# Side-chain swaps in a minibinder for a lasso peptide B2 protein

The target was the lasso peptide biosynthesis B2 protein from Caldilineae.

Target sequence: MRLLIPEINKRRHSLAARFETLPLPDFLAELTPPEPDLATVNPDALRNLIDAVAQLDWRSPFGICLRRALLRYHFLRRAGLELSIVFGVRFRQIHEPTGIAGHAWNTLDGQPYCEREEDYLGFTVMYEWPEPEGRGGEPEGSRRPDEPLR

Starting binder: NNEEENLEELMREVGDSMSDEQIKKFFSLLWAFNIGRKGPPTEEEIDKLTKYVMKKLGYDPDDPEVFEPFREYVKEFIKMFKNFSQ

In silico complex, binder last:
């Protein structure tokens, strides 16, 4: 497990630069591992390690939710979990300065994965990667807004 | 100062004036603008985007009391998109 720390650190250091230089779909495609080459690693232990590394990266230009979601996406897919990453936005809440807030989180089989409900509730889902195939309906509170209604 | 307080008040009024359907359309248009971009937009591109979005939502893009708060929301969305701060 601790042998992965150098690799997790290498990945987290490059995230912001790659995010800024690529369109979002190209960035997420680059982040997607081709094979689950860590399938023998316990996913829960790996998630705990990733979350700790993301939390300690206080110098990152990303907010903690985006750092965590991106690292979980990459490494837990290598461990065999078919995670997705979801991007949401909302207007300010009543107690916040006027503005727009964003949140990023992971899903597994269309459900939030190890996410607190209060952290994703109230966000409009704008984007999901990888794009869900063949879904006739979306889970409650999860929608792709990529097509205007006619 | 009075100018900053006035803008924040106008932003709240604009935000409160949108229906749920308008809010979803607003976010969808801004998301589509940002998802394929490299680098930050120019001020001219922001102004054009703001007017385009206002027209799509049924607002008067030539009304400065509506244009200025919409432009500020567009800027806030672009800033949020870059790093997804909460």
């Amino acid at each position: 497990m601790r042998l992965l720390i150098p690799e997790i650190n290498k990945r987290r250091h490059s995230l912001a630069a790659r995010f800024e230089t690529l369109p979002l779909p190209d960035f997420l495609a680059e982040l997607t591992p081709p094979e689950p080459d860590l399938a023998t690693v316990n996913p829960d232990a790996l998630r705990n390690l990733i979350d700790a590394v993301a939390q300690l990266d206080w110098r990152s230009p990303f907010g903690i939710c985006l750092r965590r979601a991106l690292l979980r996406y990459h490494f837990l897919r290598r461990a065999g979990l078919e995670l997705s990453i979801v991007f949401g936005v909302r207007f300010r809440q009543i107690h916040e300065p006027t503005g727009i807030a964003g949140h990023a989180w992971n899903t597994l089989d269309g459900q939030p994965y190890c996410e607190r409900e209060e952290d994703y509730l109230g966000f409009t889902v704008m984007y999901e990667w990888p794009e869900p195939e063949g879904r006739g309906g979306e889970p409650e509170g999860s929608r792709r807004p990529d097509e205007p209604l006619r | 100062n009075n100018e900053e307080e006035n803008l924040e008040e106008l932003m709240r009024e604009v935000g409160d004036s949108m229906s749920d359907e308008q809010i979803k359309k607003f976010f969808s248009l801004l998301w589509a603008f940002n998802i394929g971009r490299k680098g930050p937009p120019t001020e001219e591109e922001i102004d054009k985007l703001t007017k385009y979005v206002m027209k799509k939502l049924g607002y008067d893009p030539d009304d400065p009391e509506v244009f200025e708060p919409f432009r500020e929301y567009v800027k806030e969305f672009i800033k949020m998109f870059k790093n997804f701060s909460q």

All structures and binding effects described here were computed predictions, not laboratory measurements.

1. The swaps p.Gly39Leu and p.Phe84Leu altered two binder loops, where Gly39 had grazed target Glu20 and Phe84 had nestled against target Leu66, Phe87, Gly102 and His103. Given both, the binder was predicted to bind far worse than the starting design, which remained the incumbent. Leu39 found no steady partner, Leu84 met target Phe19 and Leu66, and the binder shifted, losing hydrogen bonds to target Gly63 and His103. Leucine probably could not replace the ring's broad surface.

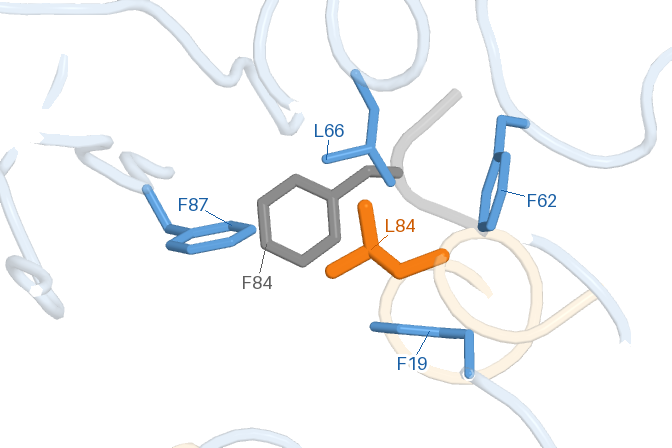
The p.Phe84Leu swap near target Phe19, Leu66 and Phe87, with the old side chain gray, the new orange and target residues blue. The close-ups each come from a single predicted structure, whose polar contacts are dashed; some don't hold up in repeat predictions, and the text doesn't count them.

2. This variant combined p.Asp16Gly, at a helix 1 position without steady target contact, with p.Phe84Trp, enlarging the ring beside target Phe87. The pair produced weaker predicted binding. Of the old ring's partners, Trp84 kept only Leu66, and the same hydrogen bonds disappeared as the binder moved. The indole may have been too bulky, although glycine could also have loosened the helix.

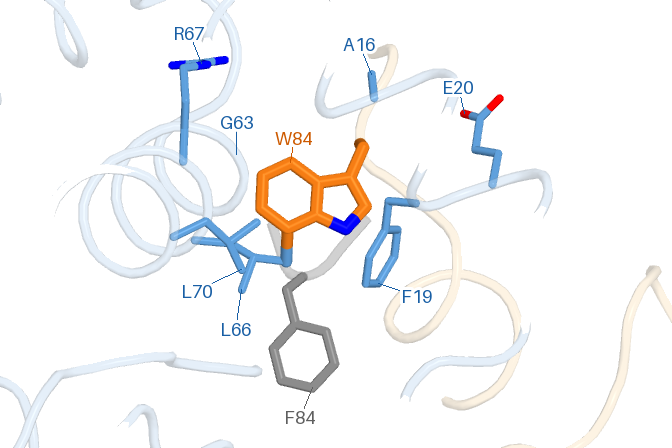
The p.Phe84Trp swap near target Phe19, Gly63 and Leu66.

3. In helix 1, p.Glu8Asp shortened a neighbor of target Thr98; in helix 4, p.Met80Trp replaced a methionine lying across target Val89, Ile100, Ala101 and Gly102. Against the target, this form performed far worse than the incumbent in the model. Asp8 hydrogen-bonded to Thr98 and Trp80 reached target Phe62 and Met126, but the binder shifted and its Ile35 lost a backbone hydrogen bond with target Leu24. A rigid ring possibly wedged apart surfaces that flexible methionine had accommodated.

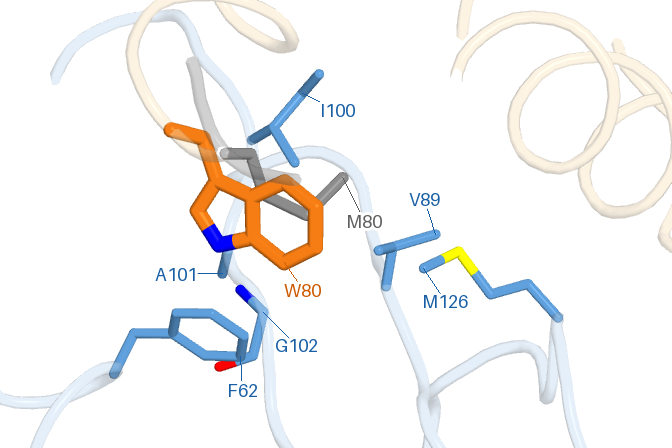
The p.Met80Trp swap near target Phe62, Val89 and Met126.

4. The helix 4 swaps p.Glu76Gln and p.Phe81Gln accompanied p.Ser85Arg in the binder's tail. Phe81 had rested on target Leu24, Glu76 had brushed target Ile100, and Ser85 had skimmed target Gly63 and Gly102. The variant showed much poorer predicted binding. Gln76 hydrogen-bonded to the Ile100 backbone and Arg85 reached target Phe19, but Gln81 disengaged and the backbone bonds with Leu24 and Gly63 vanished. Lost hydrophobic packing plausibly outweighed the additions.

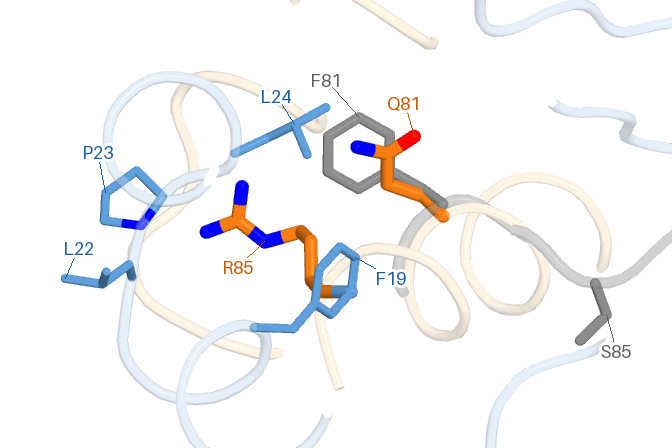
The p.Ser85Arg and p.Phe81Gln swaps near target Phe19 and Leu24.

5. Here p.Phe27Tyr altered a helix 2 ring touching target Val89, Arg90, Phe91 and Met126, while p.Met80Phe and p.Phe84Tyr enlarged two neighbors of target Gly102. With these swaps, the binder was expected to bind far worse. It could not be placed reliably, so no contacts explained the result.

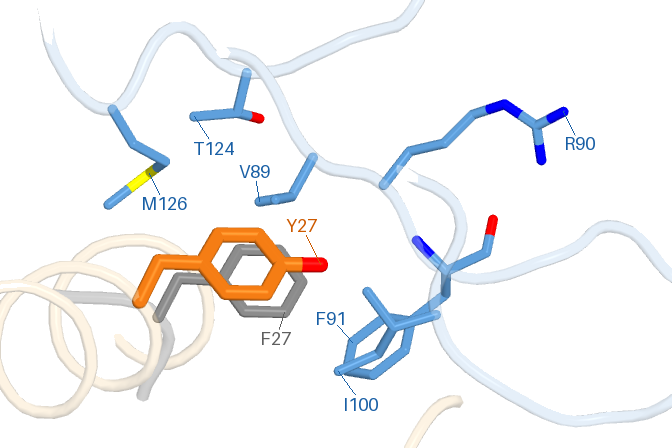
The p.Phe27Tyr swap near target Val89, Arg90 and Phe91.

6. The swaps p.Glu8Met and p.Glu76Ala removed charges near target Thr98 and Ile100, while p.Phe84Leu removed the ring beside target Phe87. Together they yielded weaker computed binding. Met8 and Ala76 made only glancing contact. Leu84 again settled against target Phe19 and Leu66, and the bonds to target Gly63 and His103 again broke, suggesting that phenylalanine held the tail in register.

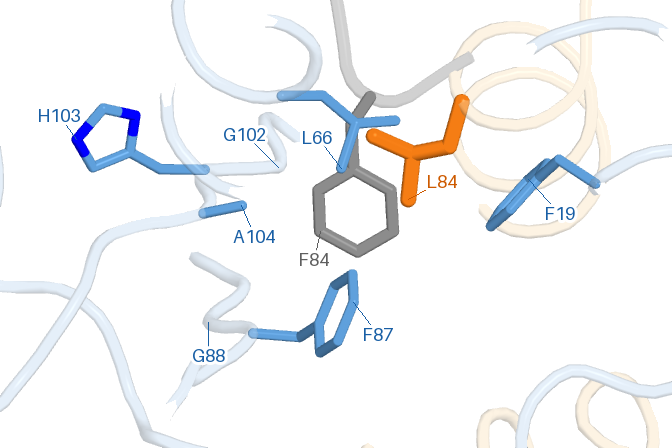
The p.Phe84Leu swap near target Leu66, Phe87 and His103.

7. In helix 1, p.Met11Gln replaced a methionine resting on target Thr98, while p.Phe27Tyr added a hydroxyl beside target Phe91. This form outperformed the incumbent in the prediction, and both swaps were kept. Gln11 hydrogen-bonded to Thr98. Tyr27 preserved the ring's contacts, reached target Thr124 and hydrogen-bonded to the Phe91 backbone. Either swap may have helped by adding a polar bond with little change in size. In hindsight, positions 80 and 84 seemed the likelier trouble in variant 5.

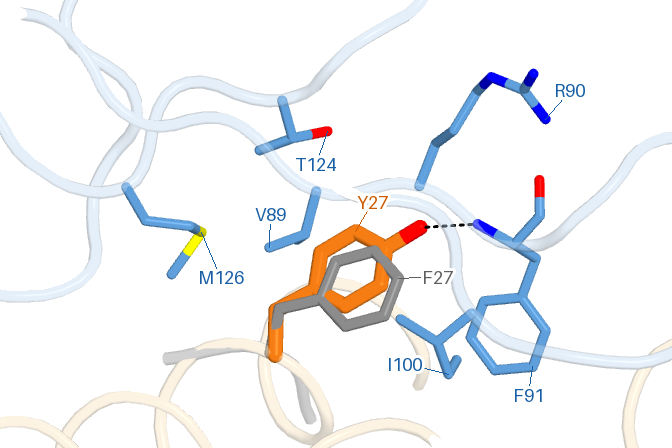
The p.Phe27Tyr swap near target Phe91, Thr124 and Met126.

8. In helix 2, p.Trp31Phe shrank a ring spanning target Leu24, Phe87, Val89, Met126 and Tyr127, and p.Phe81Leu trimmed another partner of Leu24. The variant showed far poorer modelled binding. No dependable arrangement emerged; perhaps the smaller side chains left this hydrophobic patch underfilled.

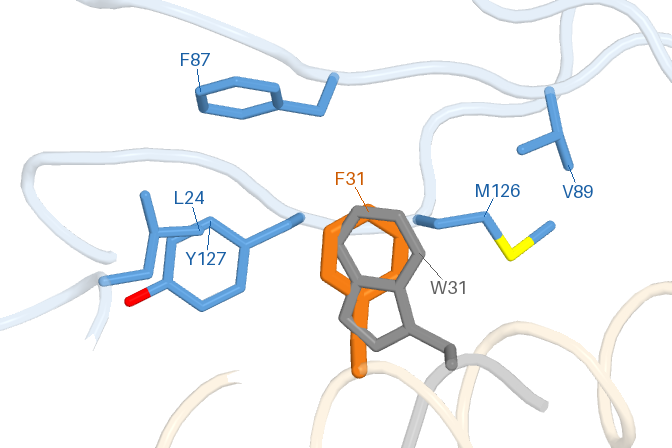
The p.Trp31Phe swap near target Leu24, Phe87 and Tyr127.

9. The swap p.Glu76Asp shortened a residue skimming target Thr98, Gly99 and Ile100. Alongside it, p.Asn83Ser changed a tail residue that touched target Phe62 and shared a backbone hydrogen bond with target Gly63. So altered, the binder was predicted to bind better and became the incumbent. Asp76 settled against Gly99 and Ile100, Ser83 kept both interactions, and binder Arg12 and Gln86 gained hydrogen bonds to target Thr98 and Asp119, respectively. Shorter side chains may have allowed closer seating.

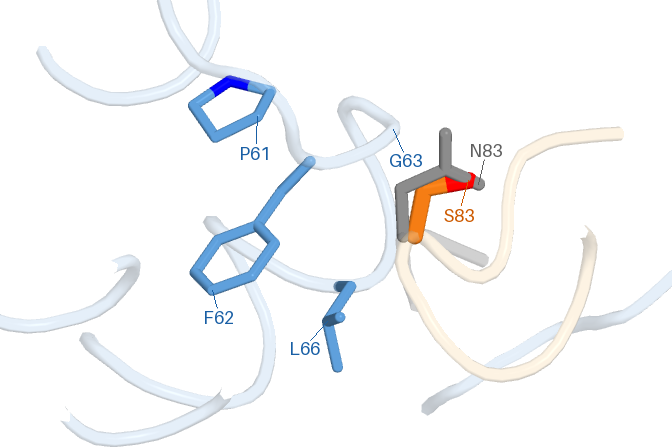
The p.Asn83Ser swap near target Phe62 and Gly63.

10. In helix 2, p.Ile35Trp enlarged a residue fitted against target Leu24, Pro25 and Tyr127, while p.Phe81Val reduced the cover over Leu24. The computed result was far weaker binding. With no trustworthy placement, crowding at position 35 and a cavity at 81 remained conjectures.

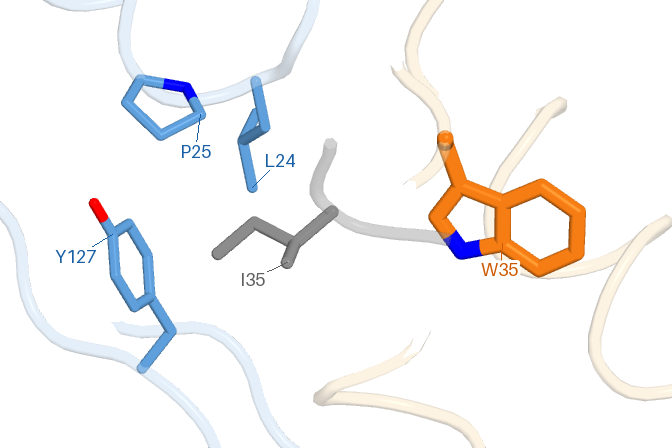
The p.Ile35Trp swap near target Leu24, Pro25 and Tyr127.

11. The swaps p.Phe81Tyr and p.Ser83Met changed partners of target Leu24 and Phe62, respectively. Against the target, this form was predicted to fare far worse than the incumbent. Tyr81 only grazed target Phe19 and Leu24, Met83 lost the backbone bond with target Gly63, and binder Ile35 left target Pro25 and Tyr127. The hydroxyl may have suited its nonpolar surroundings poorly, or methionine may have displaced the tail.

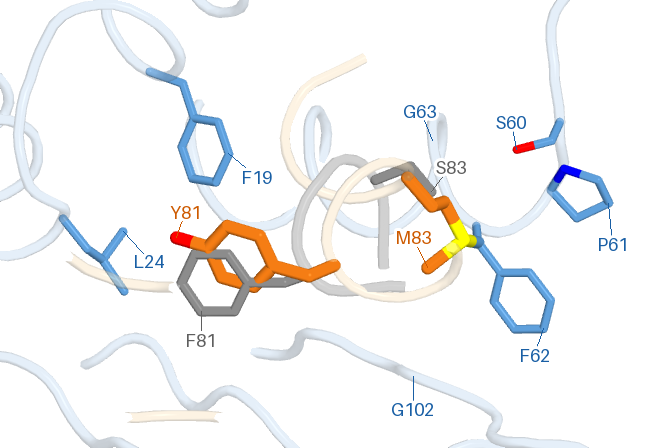
The p.Ser83Met and p.Phe81Tyr swaps near target Leu24, Phe62 and Gly63.

12. This variant paired p.Gln11Ser, beside target Thr98, with p.Trp31Leu, on the patch around target Phe87 and Tyr127. It showed much poorer predicted binding. Its position was uncertain, but as in variant 8, losing the broad indole was a plausible cause.

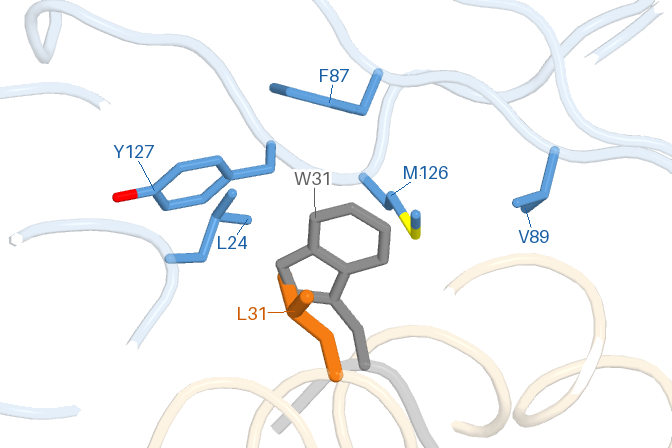
The p.Trp31Leu swap near target Phe87, Met126 and Tyr127.

13. The swaps p.Gly15Leu, p.Ala32Asn and p.Lys38Pro came together. Gly15 in helix 1 had scarcely reached target Phe91, Ala32 in helix 2 had no steady partner, and Lys38 in the following loop had touched target Pro23. Given all three, the binder was expected to bind better, and they were carried forward. Leu15 leaned on Phe91, Pro38 spread across target Thr21, Leu22 and Pro23, and Asn32 stayed unengaged. Added nonpolar contact and a stiffer backbone could both have contributed.

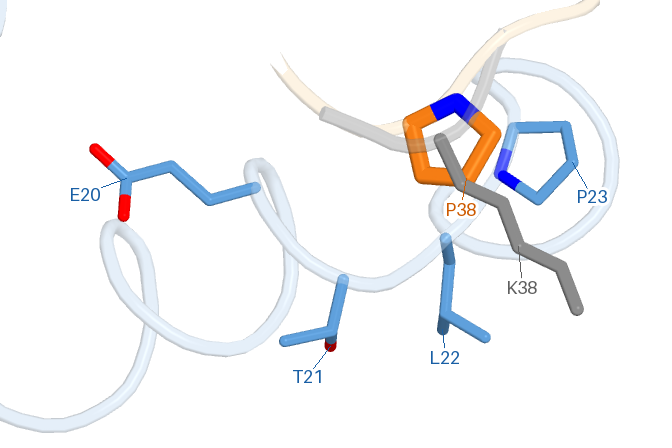
The p.Lys38Pro swap near target Thr21, Leu22 and Pro23.

14. The loop swap p.Gly39Glu added a charge where glycine had brushed target Glu20, and p.Asp76Glu lengthened the residue against target Gly99 and Ile100. They left predicted binding essentially unaltered, and the incumbent stood. Glu39 made no lasting contact, Glu76 retained Ile100, and binder Arg12 gained bonds to the target backbone at Ile94 and Glu96. Either acid thus seemed acceptable at position 76.

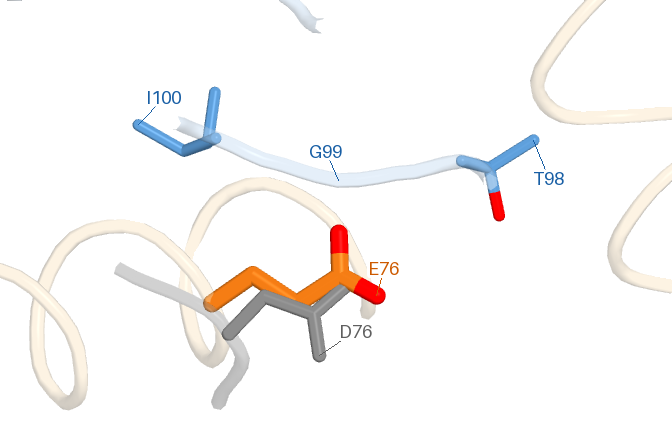
The p.Asp76Glu swap near target Thr98, Gly99 and Ile100.

15. In helix 2, p.Phe26Leu removed a ring touching target Phe91, while p.Phe84Arg replaced the one against target Leu66 and Phe87. This form performed far worse than the incumbent in the model. No reliable complex was obtained, though placing a charge among hydrophobic residues was probably costly.

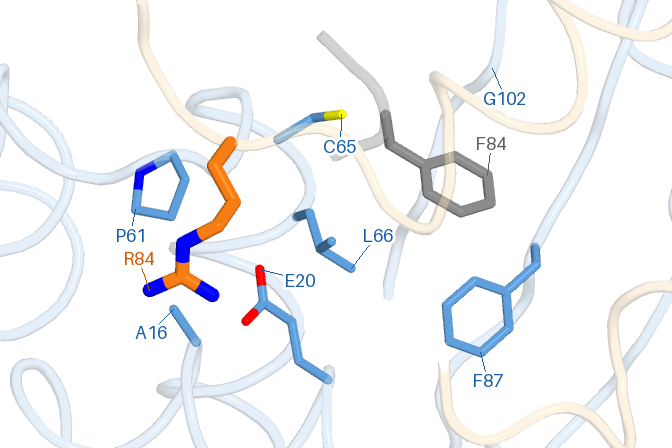
The p.Phe84Arg swap near target Leu66, Phe87 and Gly102.

16. Here p.Phe26Asp made a partner of target Phe91 acidic, and p.Ser85Ala changed a tail residue lightly touching target Phe62 and Gly63. The variant showed far poorer computed binding. Its placement was unresolved, but trading an aromatic ring for a carboxylate seemed the likelier cause.

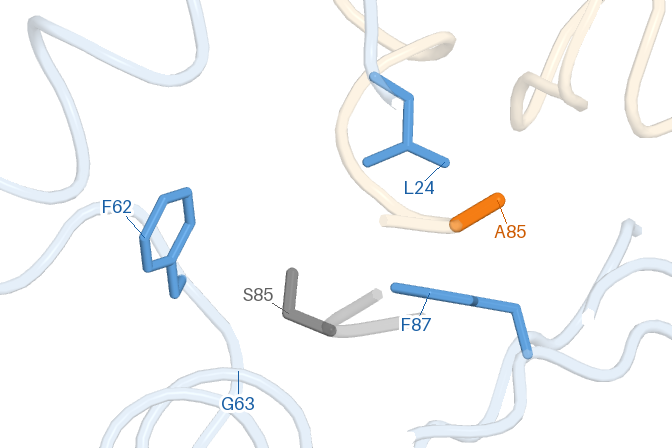
The p.Ser85Ala swap near target Phe62 and Gly63.

17. In helix 1, p.Arg12Leu replaced a hydrogen-bonding partner of target Thr98. In helix 4, p.Phe77Gln replaced a ring against target Val89 and Ile100, and p.Lys82Tyr changed a residue grazing target Phe19 and Phe62. With these swaps, the binder was predicted to bind far worse. No credible geometry emerged, leaving the lost ring and hydrogen bond as possible explanations.

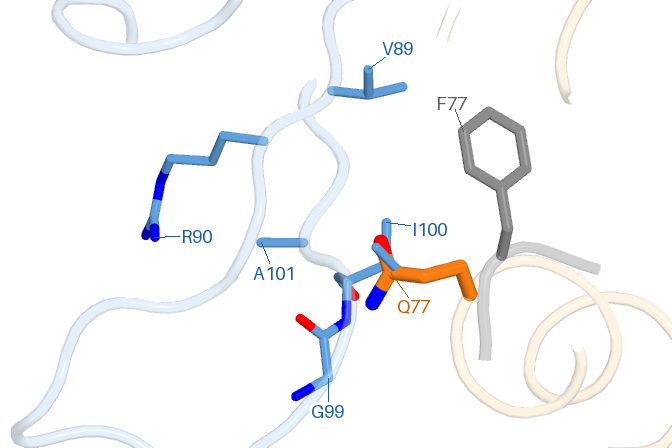
The p.Phe77Gln swap near target Val89 and Ile100.

The best design was variant 13, carrying p.Met11Gln, p.Gly15Leu, p.Phe27Tyr, p.Ala32Asn, p.Lys38Pro, p.Glu76Asp and p.Asn83Ser. It was predicted to bind far better than the starting design, through a confidently modelled interface.

Final binder: NNEEENLEELQREVLDSMSDEQIKKFYSLLWNFNIGRPGPPTEEEIDKLTKYVMKKLGYDPDDPEVFEPFREYVKDFIKMFKSFSQ

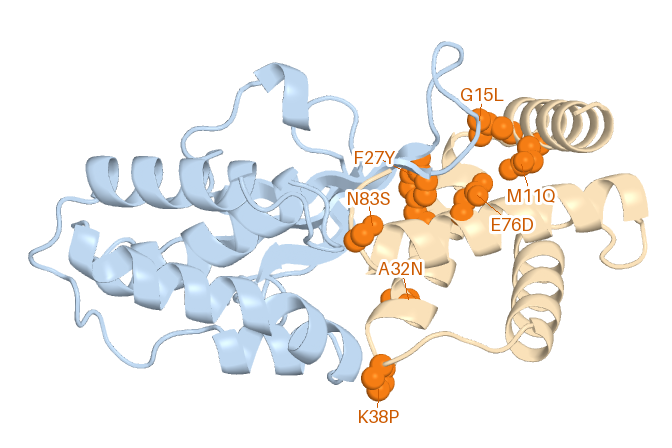
The final complex, with the target pale blue, the binder pale orange and side chains differing from the start as orange spheres.

The predictions favored a closely fitted hydrophobic core. Binder Trp31, Ile35 and Phe81 covered the region around target Leu24; binder Tyr73, Phe77 and Met80 lay against target Ile100; and binder Phe84 sat beside target Leu66 and Phe87. Target Phe91 was surrounded by binder Leu15, Met18, Ile23, Phe26 and Tyr27, the last also bonding to its backbone. At the rim, the favored binder had polar residues at 11 and 12, proline at 38, either acid at 76 and a small residue at 83, with its backbone bonds to target Leu24 and Gly63 intact.

The predictions disfavored variants that shrank binder Trp31, put bulky rings at 35 or 80, or replaced phenylalanine at 26, 77, 81 or 84, even with another aromatic at the last two. Because every variant combined swaps, these preferences for individual positions remained inferences.